Side-chain changes in a minibinder against 4-hydroxy 2-oxovalerate aldolase

The binder covers a mostly helical surface of 4-hydroxy 2-oxovalerate aldolase from Actinomycetes, where arginines and a glutamate lie beside a small nonpolar patch of valines and alanines. All structures and outcomes described here are computed predictions, and none is an experimental measurement.

Target sequence: MKNVALLDVTLRDGGYVNGHTWSRQQAATVVSACATAHIPFCEVGYYRPRRHDVDGADRPTSCCPDDHLRTLCAANPTVTVTVMAHARDVHPTDYRRLAALGVGMVRLPAQHAILADLTPHVEAARAAGLRVAVNLIRVSELSARAVAAAARLAEQWQVDAFYLADSNGSLFPEQVDRLIRVAGVETAVPLGFHAHDGLSLAFINSLSAVEAGCRYLDASLGGMGKGGGNLALELIAGYLRARSQAPHAMTPLARTAAEVLKPWRDGVLARCESIAGGLLDLNVDTIKDRRDQNQRELFTLVDAISG

Starting binder sequence: MKSLEEFKEEFAEIKDKYDFDDEDKGEMLSELEELYDELVDYIIDNGIDDPEAKELLHQIDDLLDKYDND

The two are predicted to dock like this:
């Protein structure tokens, strides 16, 4: 469990909640929180170097302009700054430019039918020195054979991560377990899982994925994301701290989530207190009494767990 | 449950049962898909690093690929 790497997707997937309107300051705040919380990867948006903003608005997470990426990477050397790139938006020659800015990883999503079309992009990104993740999307719609075939391609590529994405939020834990294990038949490439939370199963599905051999998990602050949302980063980070002695810190995530989600979500700190209460096995009356006595927030106590 | 030898026998039986250019192609593909699913579960359940089982899995997949492109 503590050997799983967390990857924040707040600025990319979370952007579907706010129309991709994250400011540069909000992006910097999220990446800095990942650094402070010991979250190793932060996906800062979509890389679209040839897209023009038609309304003149600065939308740094929608296109990831060079100056924005350079600033984020320079300020946060302990976080692998990551971008998602659709193959149609990027020429293979662009990956050296990304690497020169300090970007550490590119994530290449595709449906099964066009997955092989990523080959020149995978090769160019690896040649540029980037880590490469390939994300097989809408995995719930695929047979085991289709997942196995995709895993064989990831094995041929030798990517740094091969992700199964539950884009529809429709998988149950036993299905996740099986699909991760099916991929593991065909590849030794580290596997990743991207959960959605429409059925309130993102947490248990992510734990099932890790038990099945998954080494990467996507999560977002407050679970902010497309559809019913994502795995909540503060939840999984606090869980891994409390149960697996992982080095993550819940406090900076909880406080940052409350700050940056405020325009779109109330009650973020209260939700984080409820999470911490569950992790610490504390009754709601005990939680209320602590608050009434101005005692420290419970998520600070989760971070005091050393193992 | 099924042994690897039983999987091999079943694969051979499916191939013998359906001739090339047969109007029963859809039924053959369905049986091969089911065999694939059973065999991959066998590999997962038996912990895995059986090169013979993986080779059989790939042979079933190759035959399915032949007809998916037709």
């Amino acid at each position: 469990m503590k050997n799983v790497a967390l990857l924040d997707v707040t600025l990319r997937d979370g952007g579907y909640v706010n129309g991709h309107t994250w400011s540069r300051q909000q992006a910097a705040t999220v990446v800095s929180a990942c650094a402070t919380a010991h979250i190793p990867f932060c996906e800062v948006g979509y890389y679209r170097p040839r897209r023009h903003d038609v309304d003149g608005a600065d939308r740094p997470t929608s296109c990831c302009p060079d100056d924005h990426l350079r600033t984020l990477c320079a300020a946060n050397p302990t976080v692998t700054v990551t971008v998602m790139a659709h193959a149609r938006d990027v020429h293979p020659t662009d990956y050296r430019r990304l690497a020169a800015l300090g970007v550490g990883m590119v994530r290449l999503p595709a449906q099964h039918a066009i997955l092989a079309d990523l080959t020149p992009h995978v090769e160019a990104a690896r040649a540029a020195g980037l880590r490469v993740a390939v994300n097989l999307i809408r995995v719930s719609e695929l047979s085991a054979r289709a997942v196995a075939a995709a895993a064989r391609l990831a094995e041929q590529w030798q990517v740094d991560a091969f992700y199964l994405a539950d884009s529809n939020g429709s998988l149950f834990p036993e299905q996740v377990d099986r699909l991760i294990r099916v991929a593991g038949v065909e590849t030794a490439v580290p596997l990743g899982f991207h959960a959605h939370d429409g059925l309130s199963l993102a947490f248990i599905n992510s734990l099932s994925a890790v038990e099945a051999g998954c080494r990467y998990l996507d999560a977002s602050l407050g679970g902010m994301g497309k559809g019913g949302g994502n795995l909540a980063l503060e939840l999984i980070a606090g869980y891994l701290r409390a149960r697996s002695q992982a080095p993550h810190a819940m406090t900076p995530l909880a406080r940052t989530a409350a700050e940056v989600l405020k325009p779109w979500r109330d009650g973020v700190l209260a939700r984080c207190e409820s999470i911490a209460g569950g992790l610490l096995d504390l009754n709601v009356d005990t939680i209320k009494d602590r608050r009434d006595q101005n005692q420290r927030e419970l998520f600070t106590l989760v971070d005091a767990i050393s193992g | 449950m099924k042994s690897l030898e039983e999987f091999k026998e079943e694969f051979a039986e499916i191939k013998d049962k359906y001739d090339f250019d047969d109007e029963d192609k859809g039924e053959m593909l369905s049986e091969l898909e089911e065999l694939y699913d059973e065999l991959v579960d066998y590999i997962i359940d038996n912990g895995i690093d059986d090169p013979e089982a993986k080779e059989l899995l790939h042979q079933i997949d190759d035959l399915l690929d032949k007809y998916d492109n037709d």

The 70-residue binder meets the target through its second and third helices. On helix 2, V40, I43 and I44 cover the patch formed by target V182 and V185, while D37 and D41 form salt bridges with target R178. Residues from both helices surround target R145, and K54 and H58 of helix 3 hydrogen-bond to the target's V185 backbone and E186, respectively. Each mutant is compared with its parent, the best design up to that point, and all changes are in the binder.

D37E leaves predicted affinity about the same. Glutamate is one methylene longer than aspartate but keeps the salt bridge from helix 2 to target R178, so either acid appears to serve. The parent retains D37.

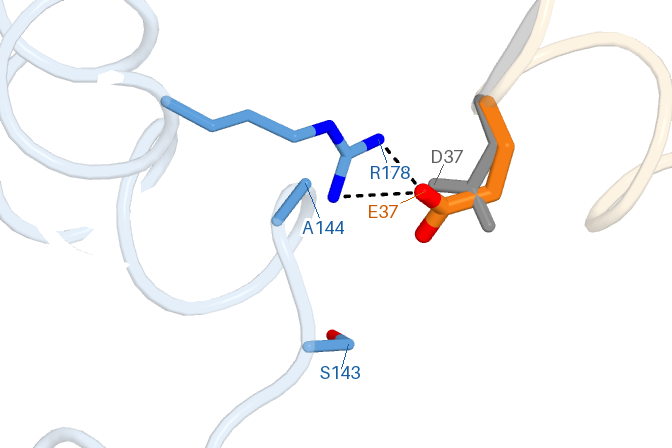
Binder change D37E near target S143, A144 and R178, with the old side chain in gray, the new one in orange and target residues in blue. Here and below, any dashes link polar atoms that lie close in one sampled model; only those that persist from model to model count as bonds in the text.

E33I+H58Q+D61M underperforms severely in silico. In the parent, E33 pairs with target R145, H58 hydrogen-bonds to target E186, and D61 bridges target R145 and R152. The mutant cannot be placed reliably on the target and is discarded. Replacing acids with nonpolar groups beside arginines may be costly, but the individual effects cannot be separated.

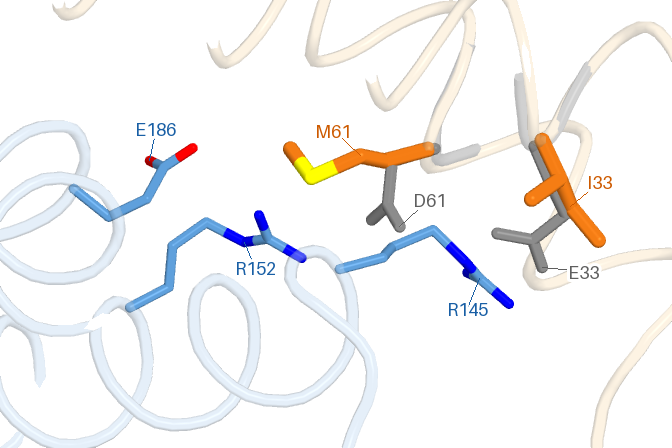
D61M and E33I superimposed on the parent's pose, with target R145, R152 and E186.

V40I is expected to enhance affinity. Valine at this helix 2 position rests against target V182, whereas isoleucine also reaches target V185. The extra carbon probably fills out the nonpolar contact while preserving a branched shape. This mutant becomes the parent.

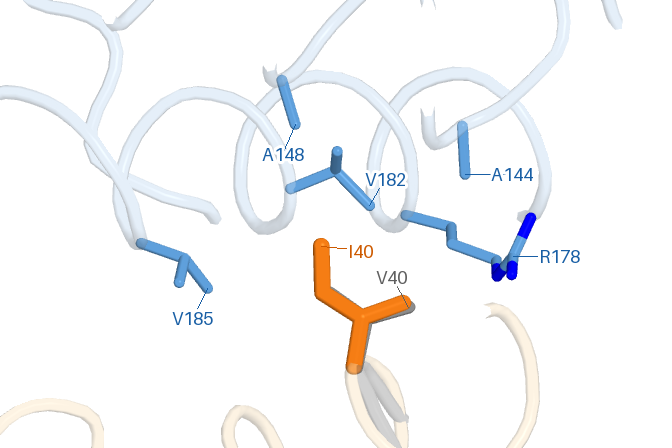
V40I with target A148, V182 and V185.

With E33W, predicted affinity decreases. The tryptophan lies against S143 in a target loop, but the salt bridge to target R145 is gone, and binder H58 loses its packing against target E186. The new contact apparently does not repay these losses, and E33 stays.

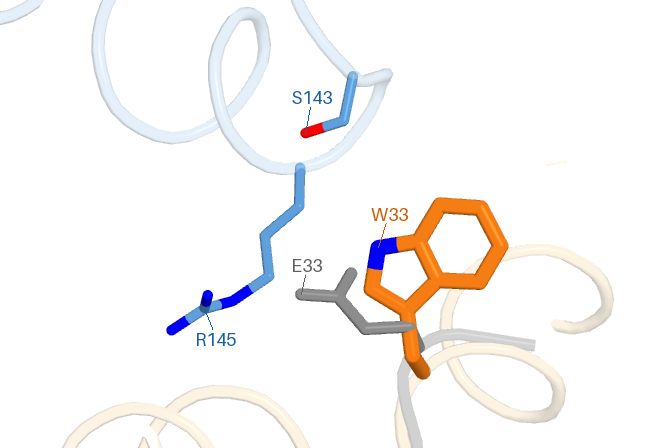
E33W beside target S143 and R145.

I44W+D61Y is predicted to be highly damaging. The parent's I44 fits against target R181 and V182, and its D61 pairs with target R145 and R152. With aromatic rings at both positions, no dependable binding mode emerges. Crowding or lost charge could be responsible, and neither change is kept.

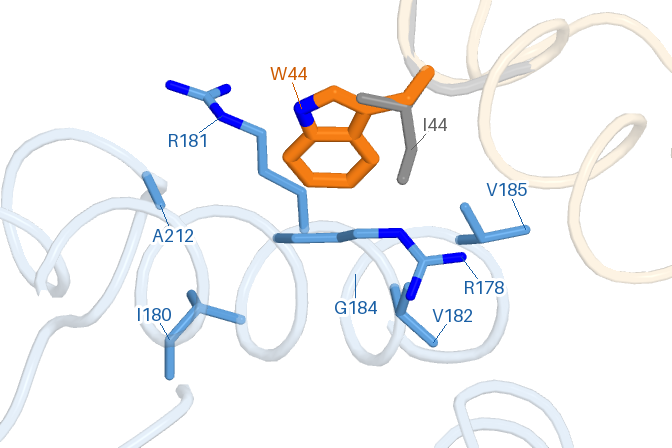
I44W overlaid on the parent's pose, among target R178, R181, V182 and V185.

I40Y+I44T is expected to reduce affinity sharply. Both isoleucines sit on the target's valine patch in the parent, while the mutant's placement is uncertain. A bulky phenol and a short polar side chain plausibly make a poor cover for this surface, although either could dominate the result. Both isoleucines remain.

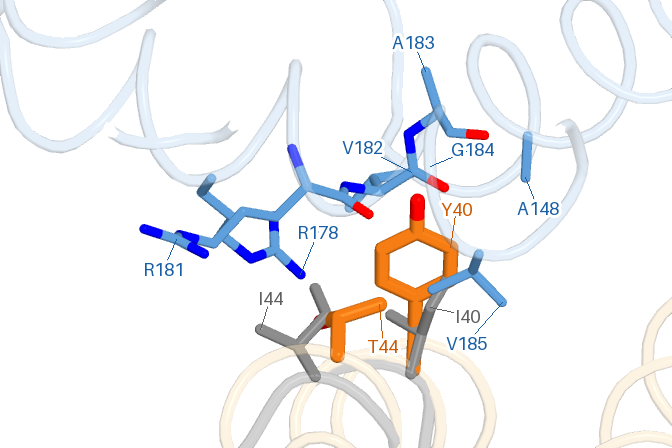
I40Y and I44T mapped onto the parent's pose, with target R181, V182 and V185.

For Y36Q+D61E, predicted affinity decreases greatly. In the parent, Y36 on helix 2 and D61 on helix 3 both lie against target R145; the mutant's contacts cannot be assigned with confidence. Because D61E preserves charge, loss of the aromatic ring is a tempting explanation, but the longer acid may also fit badly. The pair is dropped.

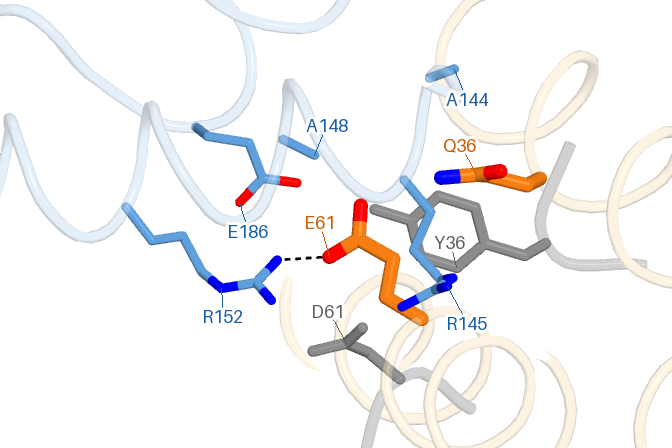
D61E and Y36Q with target A144, R145, A148 and R152.

D70L is predicted to be tolerated, with no clear gain. This residue ends the binder's terminal loop, and neither aspartate nor leucine makes a lasting contact with the target. The parent is unchanged.

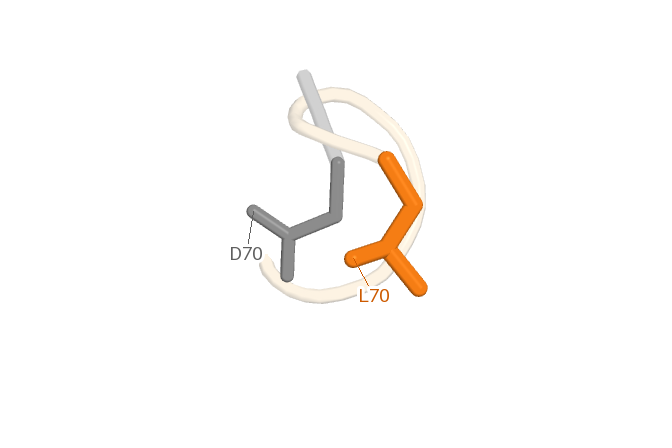
D70L, with no target residue near enough to be shown.

D41W+I44L+D61I underperforms by a wide margin in silico. It removes the acids that pair with target R178, R145 and R152, and it alters the branching of the side chain against target R181 and V182. The modelled complex is too uncertain to reveal replacement contacts, and no single change can be blamed. None is carried forward.

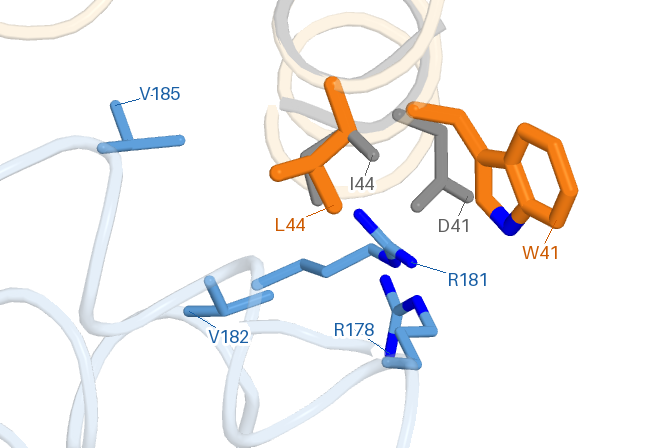
I44L and D41W placed on the parent's pose, with target R178, R181, V182 and V185.

D61W is expected to reduce affinity. The indole lies against target R145 and A149, but the salt bridges from position 61 to target R145 and R152 disappear, as does that between binder D65 and target R145. The new packing seems insufficient to compensate, and the change is rejected.

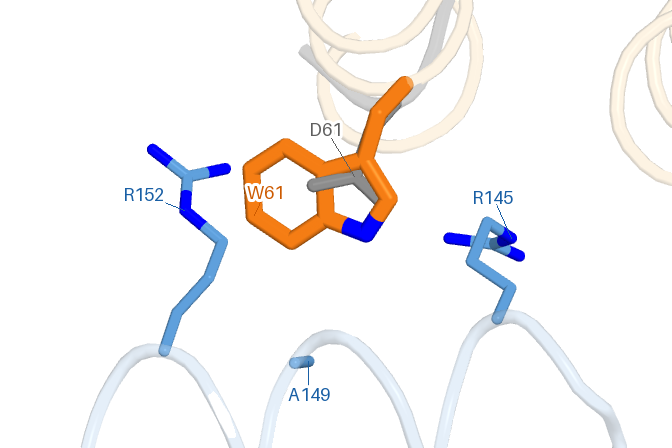
D61W near target R145, A149 and R152.

D41G is predicted to be damaging. Glycine only grazes target R178, which the aspartate held in a salt bridge, and binder D37 also loses its bridge to that arginine. D41 may help position the arginine for its neighbour, and glycine may also loosen helix 2. The parent keeps D41.

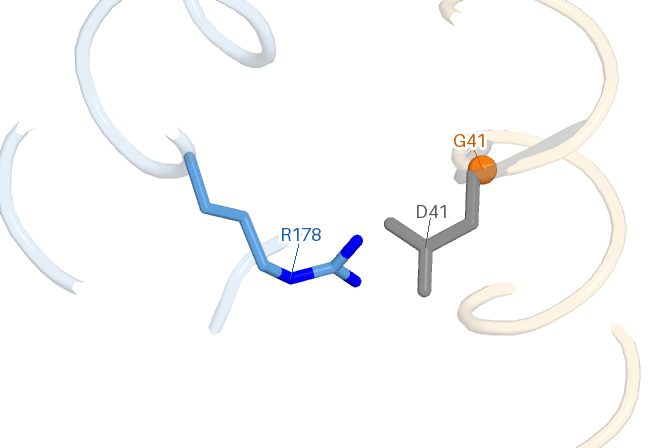
D41G beside target R178.

D61Y performs about as well as the parent in silico and is not adopted. Like tryptophan, tyrosine trades the aspartate's salt bridges for packing against target R145 and A149, and binder D65 loses its bridge. Here, however, binder H58 shifts its packing from target E186 to R152, which may help offset the loss. Since D61Y alone is tolerated, the earlier result for I44W+D61Y points to I44W, by itself or in combination.

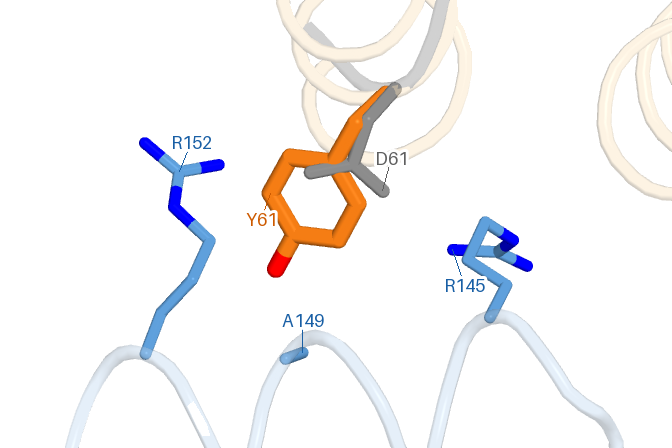
D61Y near target R145, A149 and R152.

D24N+D61S+D68E outperforms the parent in silico and replaces it. Loop position 24 has no stable target contact before or after. On helix 3, S61 only brushes target R145 and R152, while E68 maintains the salt bridge that D68 made to target R145. The longer acid might reach the arginine more comfortably, or serine might relieve crowding among acids, but the contacts do not explain the gain or assign it to one change.

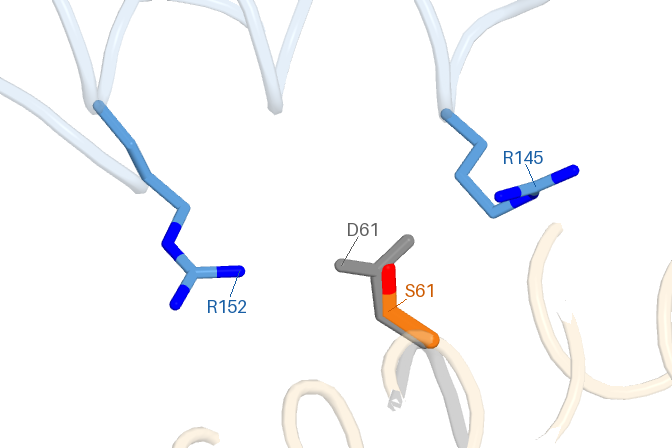
D61S with target R145 and R152.

With M28A+L64A, predicted affinity increases. Position 28 on helix 2 makes no persistent target contact in either form, and A64 on helix 3 still touches target R145, as leucine did. Elsewhere, binder Y36 gains packing against target A144, I44 against V185 and S61 against R145, while binder I48 leaves target V185. The smaller side chains may let the helices settle differently on the target. Their contributions are not separated, and both enter the parent.

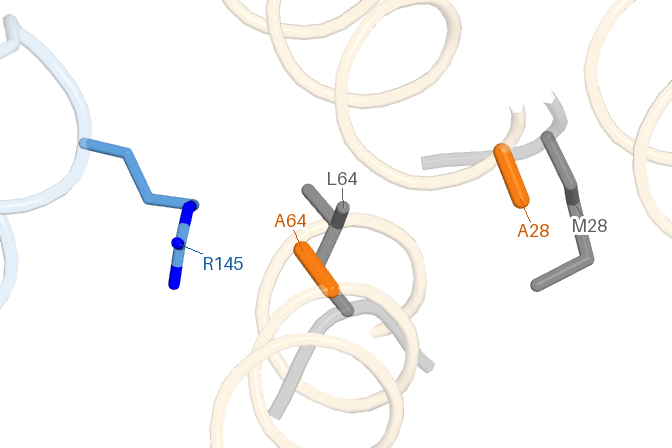
L64A and M28A with target R145.

D37Y is expected to reduce affinity greatly. The salt bridge to target R178 is lost, and the tyrosine instead lies against target A144 and R145, hydrogen-bonding to the latter's backbone. Binder E33 and Y36 lose their packing against target R145 and A144, respectively. The ring thus appears to compete with its neighbours while abandoning a useful charge pair, and D37 is retained.

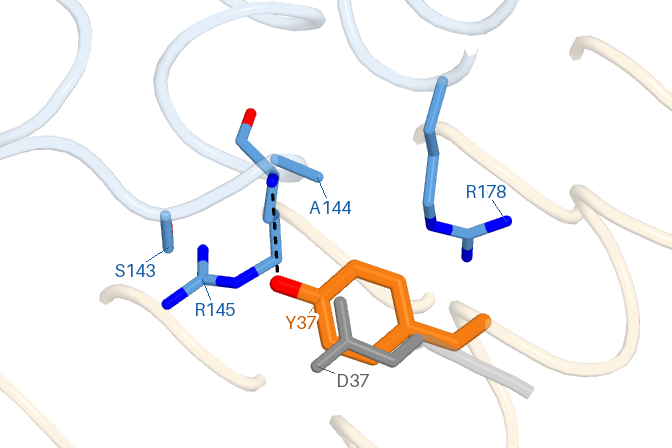
D37Y among target S143, A144, R145 and R178.

G26P+Y36F+I48K is predicted to be tolerated, without evident benefit. Positions 26, on helix 2, and 48, in a loop, have no sustained target contact before or after. F36 preserves the tyrosine's packing against target A144 and R145 and adds A148, suggesting that the hydroxyl is dispensable. These changes are not taken up.

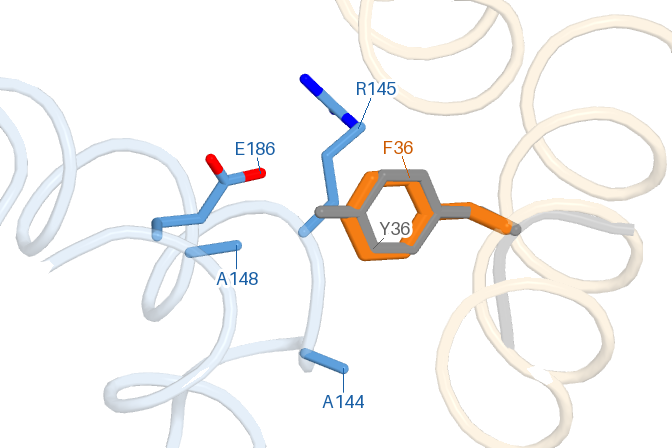
Y36F with target A144, R145, A148 and E186.

The best design overall is D24N+M28A+V40I+D61S+L64A+D68E. It far outperforms the starting binder in silico, and its interface is predicted with confidence.

Final binder sequence: MKSLEEFKEEFAEIKDKYDFDDENKGEALSELEELYDELIDYIIDNGIDDPEAKELLHQISDLADKYEND

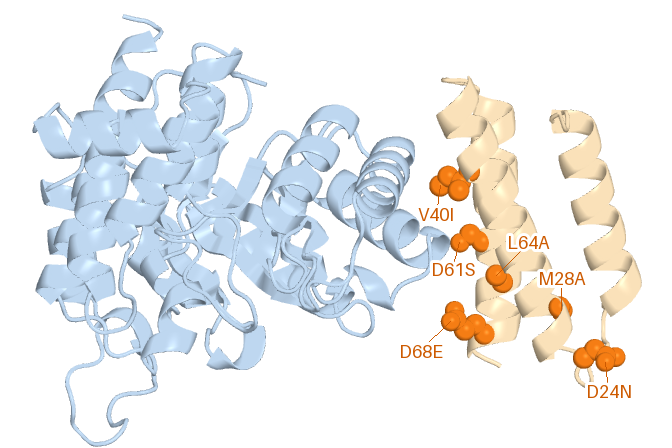
The final complex, with the target in pale blue, the binder in pale orange and side chains that differ from the start as orange spheres.

The predictions favor a binder that covers the target's valines with aliphatic side chains and meets the nearby arginines with acids. Isoleucines at binder positions 40, 43 and 44 cover target V182 and V185, with the most direct support for I40. Target R178 is best served by aspartate or glutamate at position 37 together with aspartate at 41. Around target R145, the favored arrangement has acids at 33, 65 and 68, an aromatic ring at 36, and small residues at 61 and 64, although those small residues are only assessed alongside other changes. Position 61 does not need a charge. Binder K54 and H58 retain their hydrogen bonds to the target's V185 backbone and E186, but neither is varied alone. The predictions argue against tryptophan at 33 or 61, tyrosine at 37 and glycine at 41, and, less directly, against bulky aromatic or polar replacements over the valine patch.